User: The target is the HPt domain-containing protein from Tulasnella sp. JGI-2019a, and the binder is a 63-residue minibinder.
Target sequence: MIENYYVQVGQTFKEMKEALVRKDLGKLSILGYSVMGTSATLGVTNVQATCEKIQLNGHLKEDDGRGDLDEDGALERIELPVERVYGEFDEAKKWFDRFYARDVPVCA
Starting design: SSSKRAIDIVLANADKLLEASDGEVRAFFDRLSRLAPGAAEIIEHLRKPMRTARRLHRKYKNQ
Structures and binding outcomes alike are computed here, not measured, so every effect is a model's prediction. The first mutant has serine in place of Val10, in helix 1 of the binder. How does it compare with the template?

Model: It is predicted to bind worse, so the template stays as it is. Val10 only grazes the target's Thr41, and Ser10 has no lasting contact with the target at all. Elsewhere, the binder's Ser1 picks up a hydrogen bond to Asp103 and rests against it, while Lys4 loses its salt bridge with the target's Glu3. A likely reason for the drop is that serine is smaller and more polar than valine, and so gives up a little greasy surface.

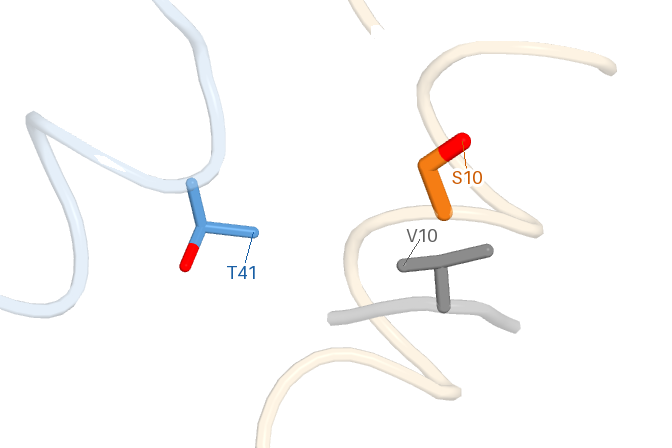
Close-up of serine in place of Val10 near the target's Thr41, with the old side chain in gray, the new one in orange and the target residue in blue. Only one of the repeated predictions is pictured each time, with dashes for its possible hydrogen bonds; the text goes by what most predictions agree on, which may be fewer bonds.

User: Next, proline in place of Met50, in helix 3. What happens to the mutant?

Model: This change is expected to hurt badly, and it is not kept. Met50 itself does little at the interface, just grazing the target's Thr41, so the lost contact is unlikely to be the whole story. The model can't place the mutant reliably against the target, which means there are no new contacts to read. The probable cause is proline itself: its ring stiffens the backbone and removes a hydrogen-bond donor that helices normally use.

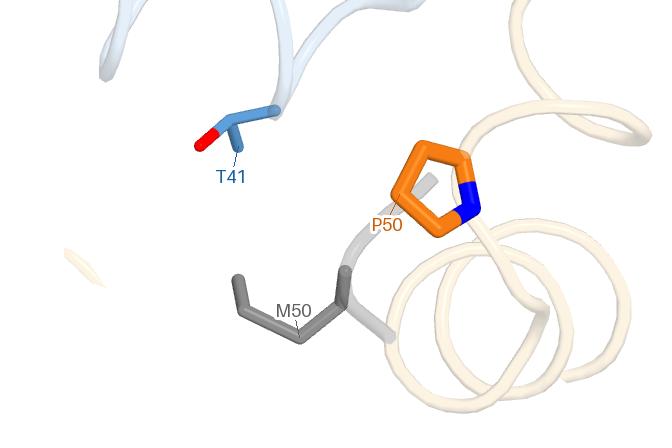
Close-up of proline in place of Met50, laid onto the earlier design's pose, with the target's Thr41 drawn.

User: Now a change in helix 2: glutamate in place of Leu35. Does the template gain or lose by it?

Model: It gains. The mutant ranks higher and becomes the new template, so Glu35 is carried forward. The contacts don't explain why. Neither Leu35 nor Glu35 has a steady contact with the target, and the one shift elsewhere is small: the binder's Leu11 now leans on the target's Met1 and no longer on Ile2. If position 35 faces water, a charged side chain would sit there more comfortably than a greasy one, but that is only a guess.

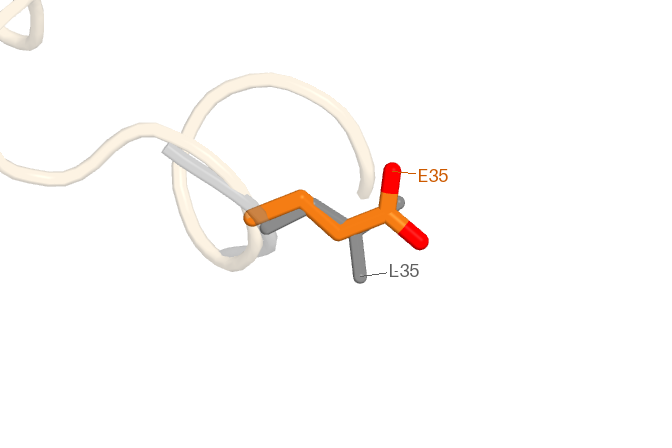
Close-up of glutamate in place of Leu35, with the old binder laid onto the new pose and no target residue near enough to draw.

User: With Glu35 in the template, the next mutant has arginine in place of Tyr60, near the end of helix 3. Is that tolerated?

Model: No, it is predicted to be very harmful, and Tyr60 stays. In the template, Tyr60 lies against five target residues, Tyr33, Met36, Glu52, Gln55 and Leu56, and also forms a hydrogen bond with Glu52. With Arg60 the model finds no dependable placement for the binder, so any replacement contacts are unknown. Arginine could in principle attract the negative Glu52, but it has no aromatic ring, and that loss probably matters more among so many neighbors.

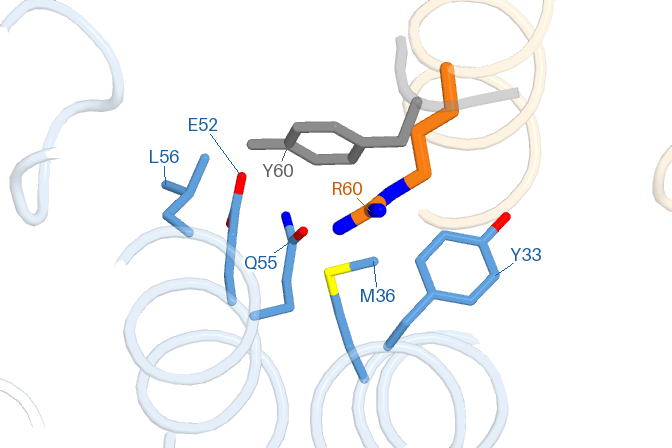
Close-up of arginine in place of Tyr60, laid onto the earlier design's pose, with the target's Tyr33, Met36, Glu52, Gln55 and Leu56 drawn.

User: What about the very first residue, in the loop before helix 1? This mutant has arginine in place of Ser1.

Model: It ranks lower than the template, which keeps its serine. Ser1 makes only a fleeting contact with the target's Asp103, and Arg1 has no lasting contact with anything. On charge alone, a positive arginine near a negative aspartate might look promising, yet the model shows no salt bridge between them. The contacts give no clear reason for the loss; they show only that the extra length and charge find no partner.

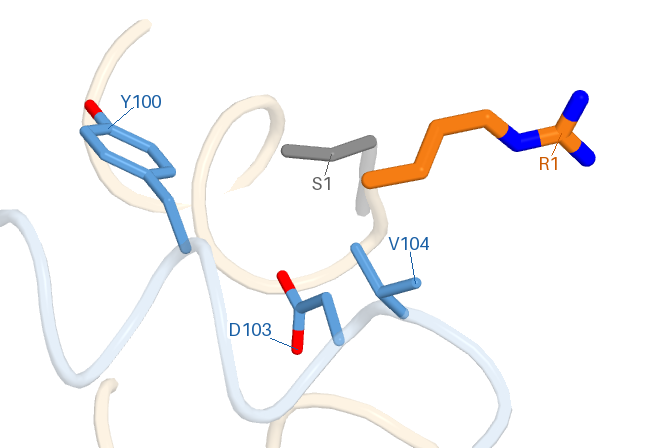
Close-up of arginine in place of Ser1, with the target's Tyr100, Asp103 and Val104 drawn.

User: Back to helix 3, with serine in place of Leu56. What does the model say?

Model: The mutant is predicted to bind far more weakly, so Leu56 remains. That leucine packs against the target's Met36 and Gln48. Once it is serine, the binder no longer has a pose the model trusts, and the new contacts can't be described. Serine is small and polar, so it likely can't supply the greasy bulk that leucine offers Met36.

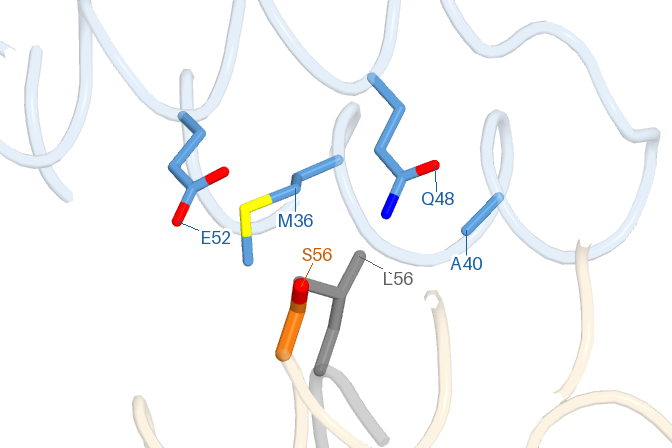
Close-up of serine in place of Leu56, with the target's Met36, Ala40, Gln48 and Glu52 drawn.

User: And tyrosine in place of Ser2, at the start of helix 1?

Model: That one is expected to hurt, and the template is unchanged. Ser2 has no steady contact with the target, while Tyr2 just brushes Val106. The mutant also gains a hydrogen bond from the side chain of the binder's Asp8 to the backbone of the target's Met1, but this doesn't rescue its rank. A large aromatic ring that finds so little to pack against probably brings no benefit, though the contacts don't show what makes it worse than serine.

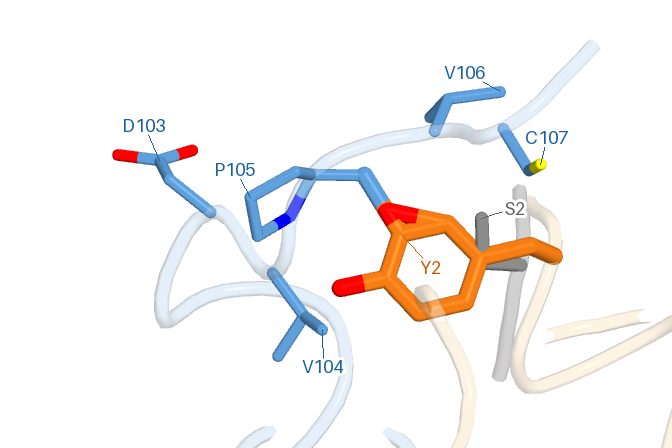
Close-up of tyrosine in place of Ser2, with the target's Asp103, Val104, Pro105, Val106 and Cys107 drawn.

User: Here is a subtler change in helix 3: leucine in place of Ile42. Does the model tell the two apart?

Model: Hardly. The mutant ranks level with the template, which keeps Ile42. Both side chains pack on the target's Phe99. With Leu42, the binder's Glu41 also touches Val104 and Met50 touches Thr41, but these additions bring no predicted gain. Isoleucine and leucine are equally greasy and have the same number of atoms, which probably explains why either one serves beside an aromatic ring.

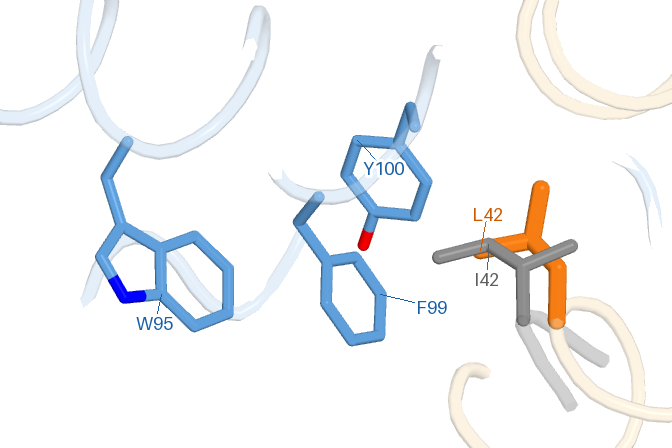
Close-up of leucine in place of Ile42, with the target's Trp95, Phe99 and Tyr100 drawn.

User: The next mutant has alanine in place of Pro49, also in helix 3. How does it fare?

Model: It is predicted to bind much better, and it becomes the new template, now carrying both Glu35 and Ala49. Pro49 packs on the target's Gly43; Ala49 makes only light contact with Ala40, Thr41, Leu42 and Gly43. The larger differences lie elsewhere. Ser3 now packs on Phe99, Glu41 forms a salt bridge with Arg98, and the side chain of His45 hydrogen-bonds to the backbone of Leu42.

There are losses too: the salt bridge between the binder's Lys4 and the target's Glu3, the hydrogen bond from Asp8 to the backbone of Ile2, and the packing of Ala53 on Thr41. Alanine suits a helix far better than proline does, so a more comfortable helix 3 may be what lets the new contacts form.

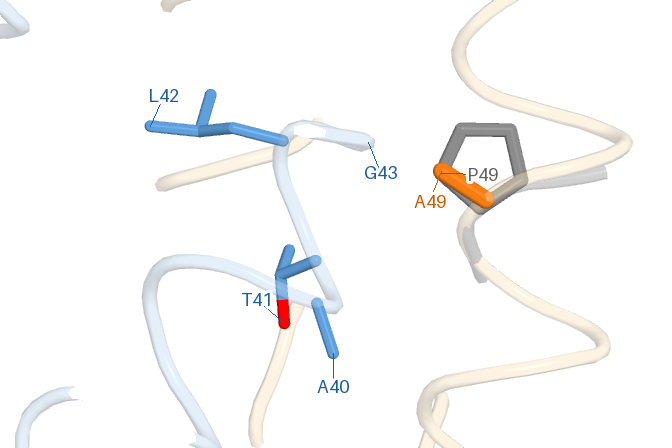
Close-up of alanine in place of Pro49, with the target's Ala40, Thr41, Leu42 and Gly43 drawn.

User: On this new template, try aspartate in place of Gly23, in helix 2. Any effect?

Model: None to speak of: the change is predicted to be harmless, and the template keeps its glycine. Neither Gly23 nor Asp23 has a steady contact with the target, and no other contact is seen to shift. The position appears to lie away from the interface, so an added negative charge there has little to act on.

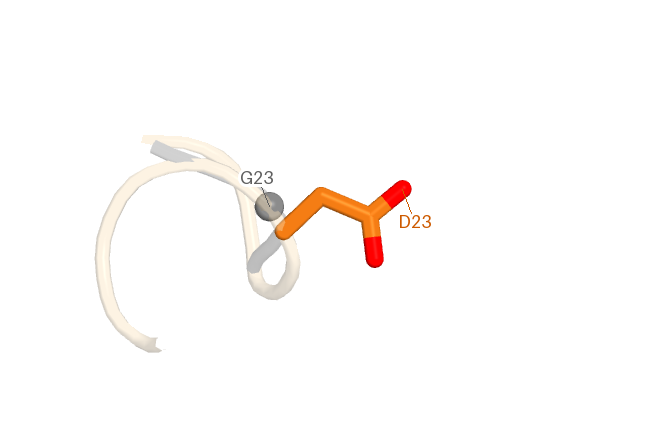
Close-up of aspartate in place of Gly23, with no target residue near enough to draw.

User: Position 56 comes up again, this time with alanine in place of Leu56. Is a small but greasy side chain enough?

Model: It isn't, according to the model. The mutant ranks far lower, and Leu56 stays. Leucine's packing on the target's Met36 and Gln48 disappears, and Ala56 has no steady contact to replace it. Nearby, Glu41 loses its salt bridge with Arg98, Lys59 loses its own with Glu52, and Tyr60 no longer packs on Glu52. Alanine is nonpolar, so the likely problem is size: it is too short to fill leucine's place.

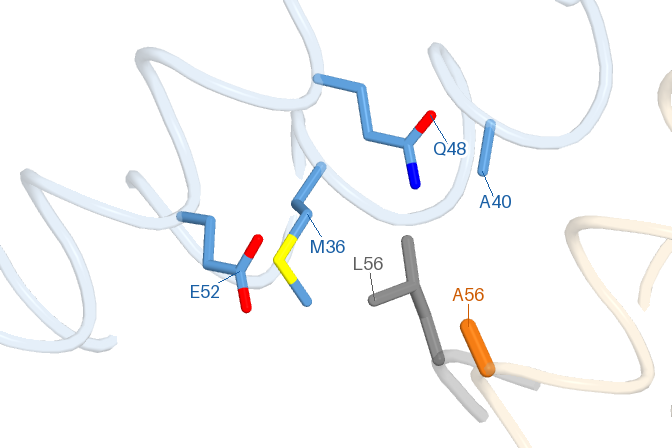
Close-up of alanine in place of Leu56, with the target's Met36, Ala40, Gln48 and Glu52 drawn.

User: Alanine again, but in place of Ser3, in helix 1. Does losing the hydroxyl matter?

Model: Apparently not. The mutant is predicted to bind about as well as the template, which keeps Ser3. Both the serine and the alanine pack on the target's Phe99, and no other contact changes. The two side chains are similar in size, and the hydroxyl makes no recorded hydrogen bond to the target, so its removal probably costs little.

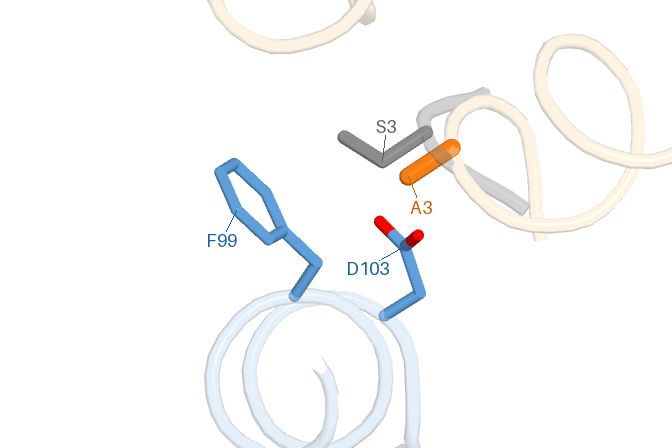
Close-up of alanine in place of Ser3, with the target's Phe99 and Asp103 drawn.

User: At the far end of the binder, in the loop after helix 3, this mutant has tyrosine in place of Gln63. Better or worse?

Model: Worse, by the model's reckoning, so Gln63 is kept. The glutamine forms a hydrogen bond with the target's Gln55 and packs on His59. Tyr63 still packs on His59 and adds the target's Leu56, but the hydrogen bond to Gln55 is gone. The extra aromatic surface evidently doesn't make up for the change, and the lost polar contact is the likeliest reason.

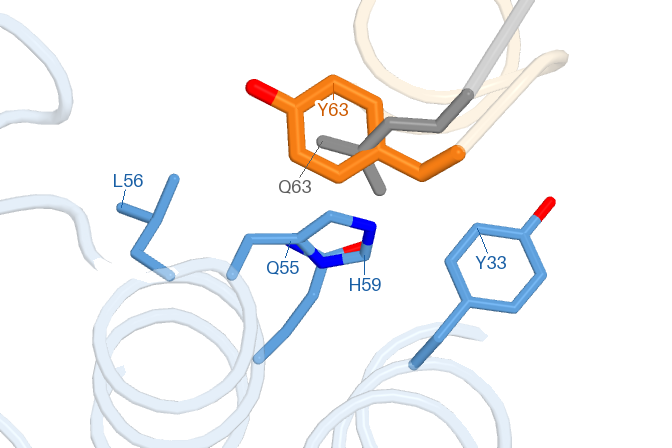
Close-up of tyrosine in place of Gln63, with the target's Tyr33, Gln55, Leu56 and His59 drawn.

User: Now methionine in place of Leu56. It is greasy and close to leucine in size, so does it pass?

Model: It doesn't: the change is expected to hurt badly, and the template is unchanged. This is striking, because Met56 keeps the packing on the target's Met36 and Gln48 and even adds Ala40. The visible cost falls on Tyr60, which no longer packs on Glu52, Gln55 or the target's Leu56. Methionine's chain is longer and unbranched, so it may fill the space differently and disturb its neighbor.

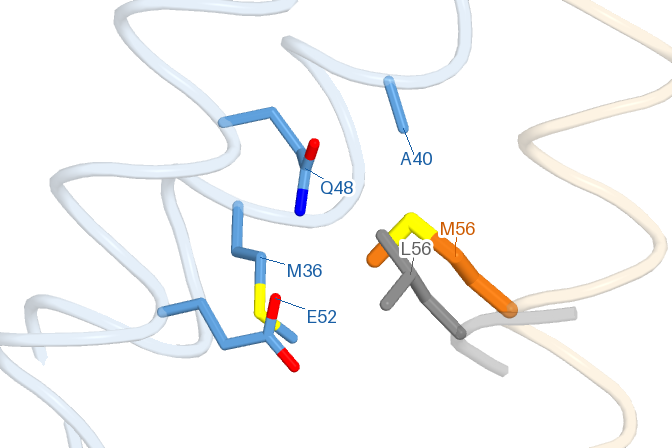
Close-up of methionine in place of Leu56, with the target's Met36, Ala40, Gln48 and Glu52 drawn.

User: Then a larger side chain at the same place: phenylalanine for Leu56.

Model: That mutant is also predicted to bind far worse, and Leu56 stays. Phe56 packs on the target's Tyr33, Met36 and Gly37, so it isn't short of contacts, but it gives up Gln48. The salt bridges from Glu41 to Arg98 and from Lys59 to Glu52 are lost, as is the packing of Tyr60 on Gln55. The ring is probably too bulky for a spot that leucine fills.

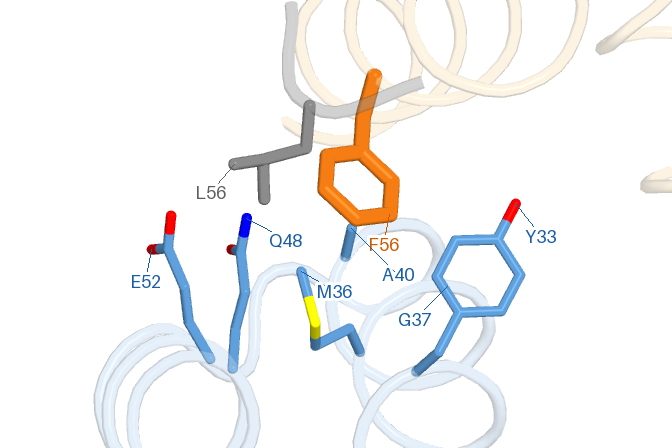
Close-up of phenylalanine in place of Leu56, with the target's Tyr33, Met36, Gly37, Ala40, Gln48 and Glu52 drawn.

User: And tyrosine in place of Leu56, which adds a hydroxyl to that ring?

Model: The model ranks it far below the template, so leucine is retained. Tyr56 packs on the target's Gln48 and Glu52 but loses Met36. Lys4 regains a salt bridge with Glu3, and the side chain of Asp8 a hydrogen bond to the backbone of Ile2. Against that, Ser3 no longer packs on Phe99 and Glu41 loses its salt bridge with Arg98. Again, a bulky ring seems a poor substitute for leucine.

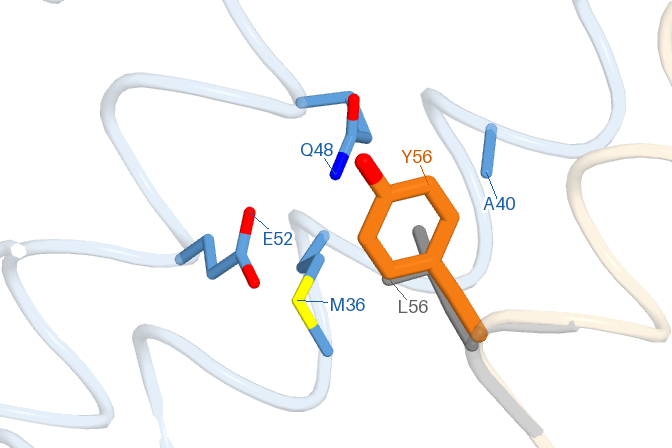
Close-up of tyrosine in place of Leu56, with the target's Met36, Ala40, Gln48 and Glu52 drawn.

User: Which design ends up best, and what does it teach about this target?

Model: The best is the template with two changes from the start, glutamate in place of Leu35 and alanine in place of Pro49. It is predicted to bind far better than the starting design.
Final design: SSSKRAIDIVLANADKLLEASDGEVRAFFDRLSREAPGAAEIIEHLRKAMRTARRLHRKYKNQ

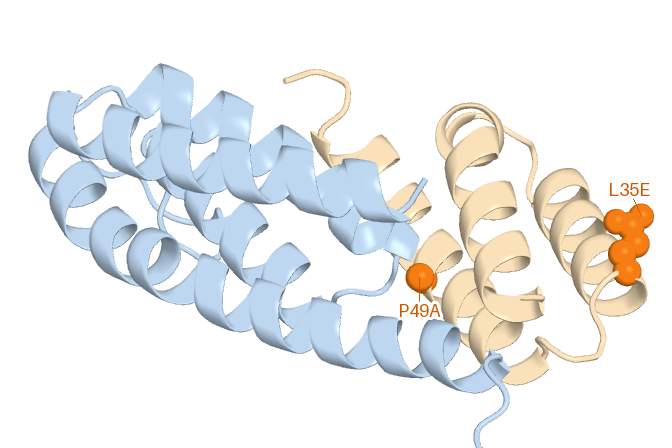
The whole final complex, with the target in pale blue, the binder in pale orange and the side chains that differ from the start as orange spheres.

User: So what does this target want from a binder?

Model: The predictions favor two helices that share the work. In helix 3, position 56 wants leucine and nothing else tried: serine, alanine, methionine, phenylalanine and tyrosine all rank far lower, so neither greasiness nor contact count is enough. Position 60 wants its tyrosine, which sits among Tyr33, Met36, Glu52, Gln55 and Leu56 of the target; arginine fails there. Position 42 needs a greasy side chain against Phe99, and isoleucine and leucine serve equally well. Just past the helix, glutamine at 63 is favored over tyrosine, probably for its hydrogen bond to Gln55.

Helix 3 should also be free of proline where tested: removing it at 49 is predicted to help greatly, and adding it at 50 to do great harm. Around these positions, Glu41 pairs with Arg98, Lys59 with Glu52, and His45 with the backbone of Leu42. None of the three was changed directly, so their individual worth is unknown.

In helix 1, Ile7 and Leu11 offer greasy surface to a patch that includes Met1, Ile2, Leu42, Phe96 and Tyr100, though neither was tested. Valine is preferred to serine at 10, while serine and alanine are equivalent at 3. At the front end, arginine at 1 and tyrosine at 2 are best avoided, since larger side chains find little to hold there.

Away from the interface, position 23 accepts glycine or aspartate, and glutamate beats leucine at 35 for reasons the contacts don't reveal.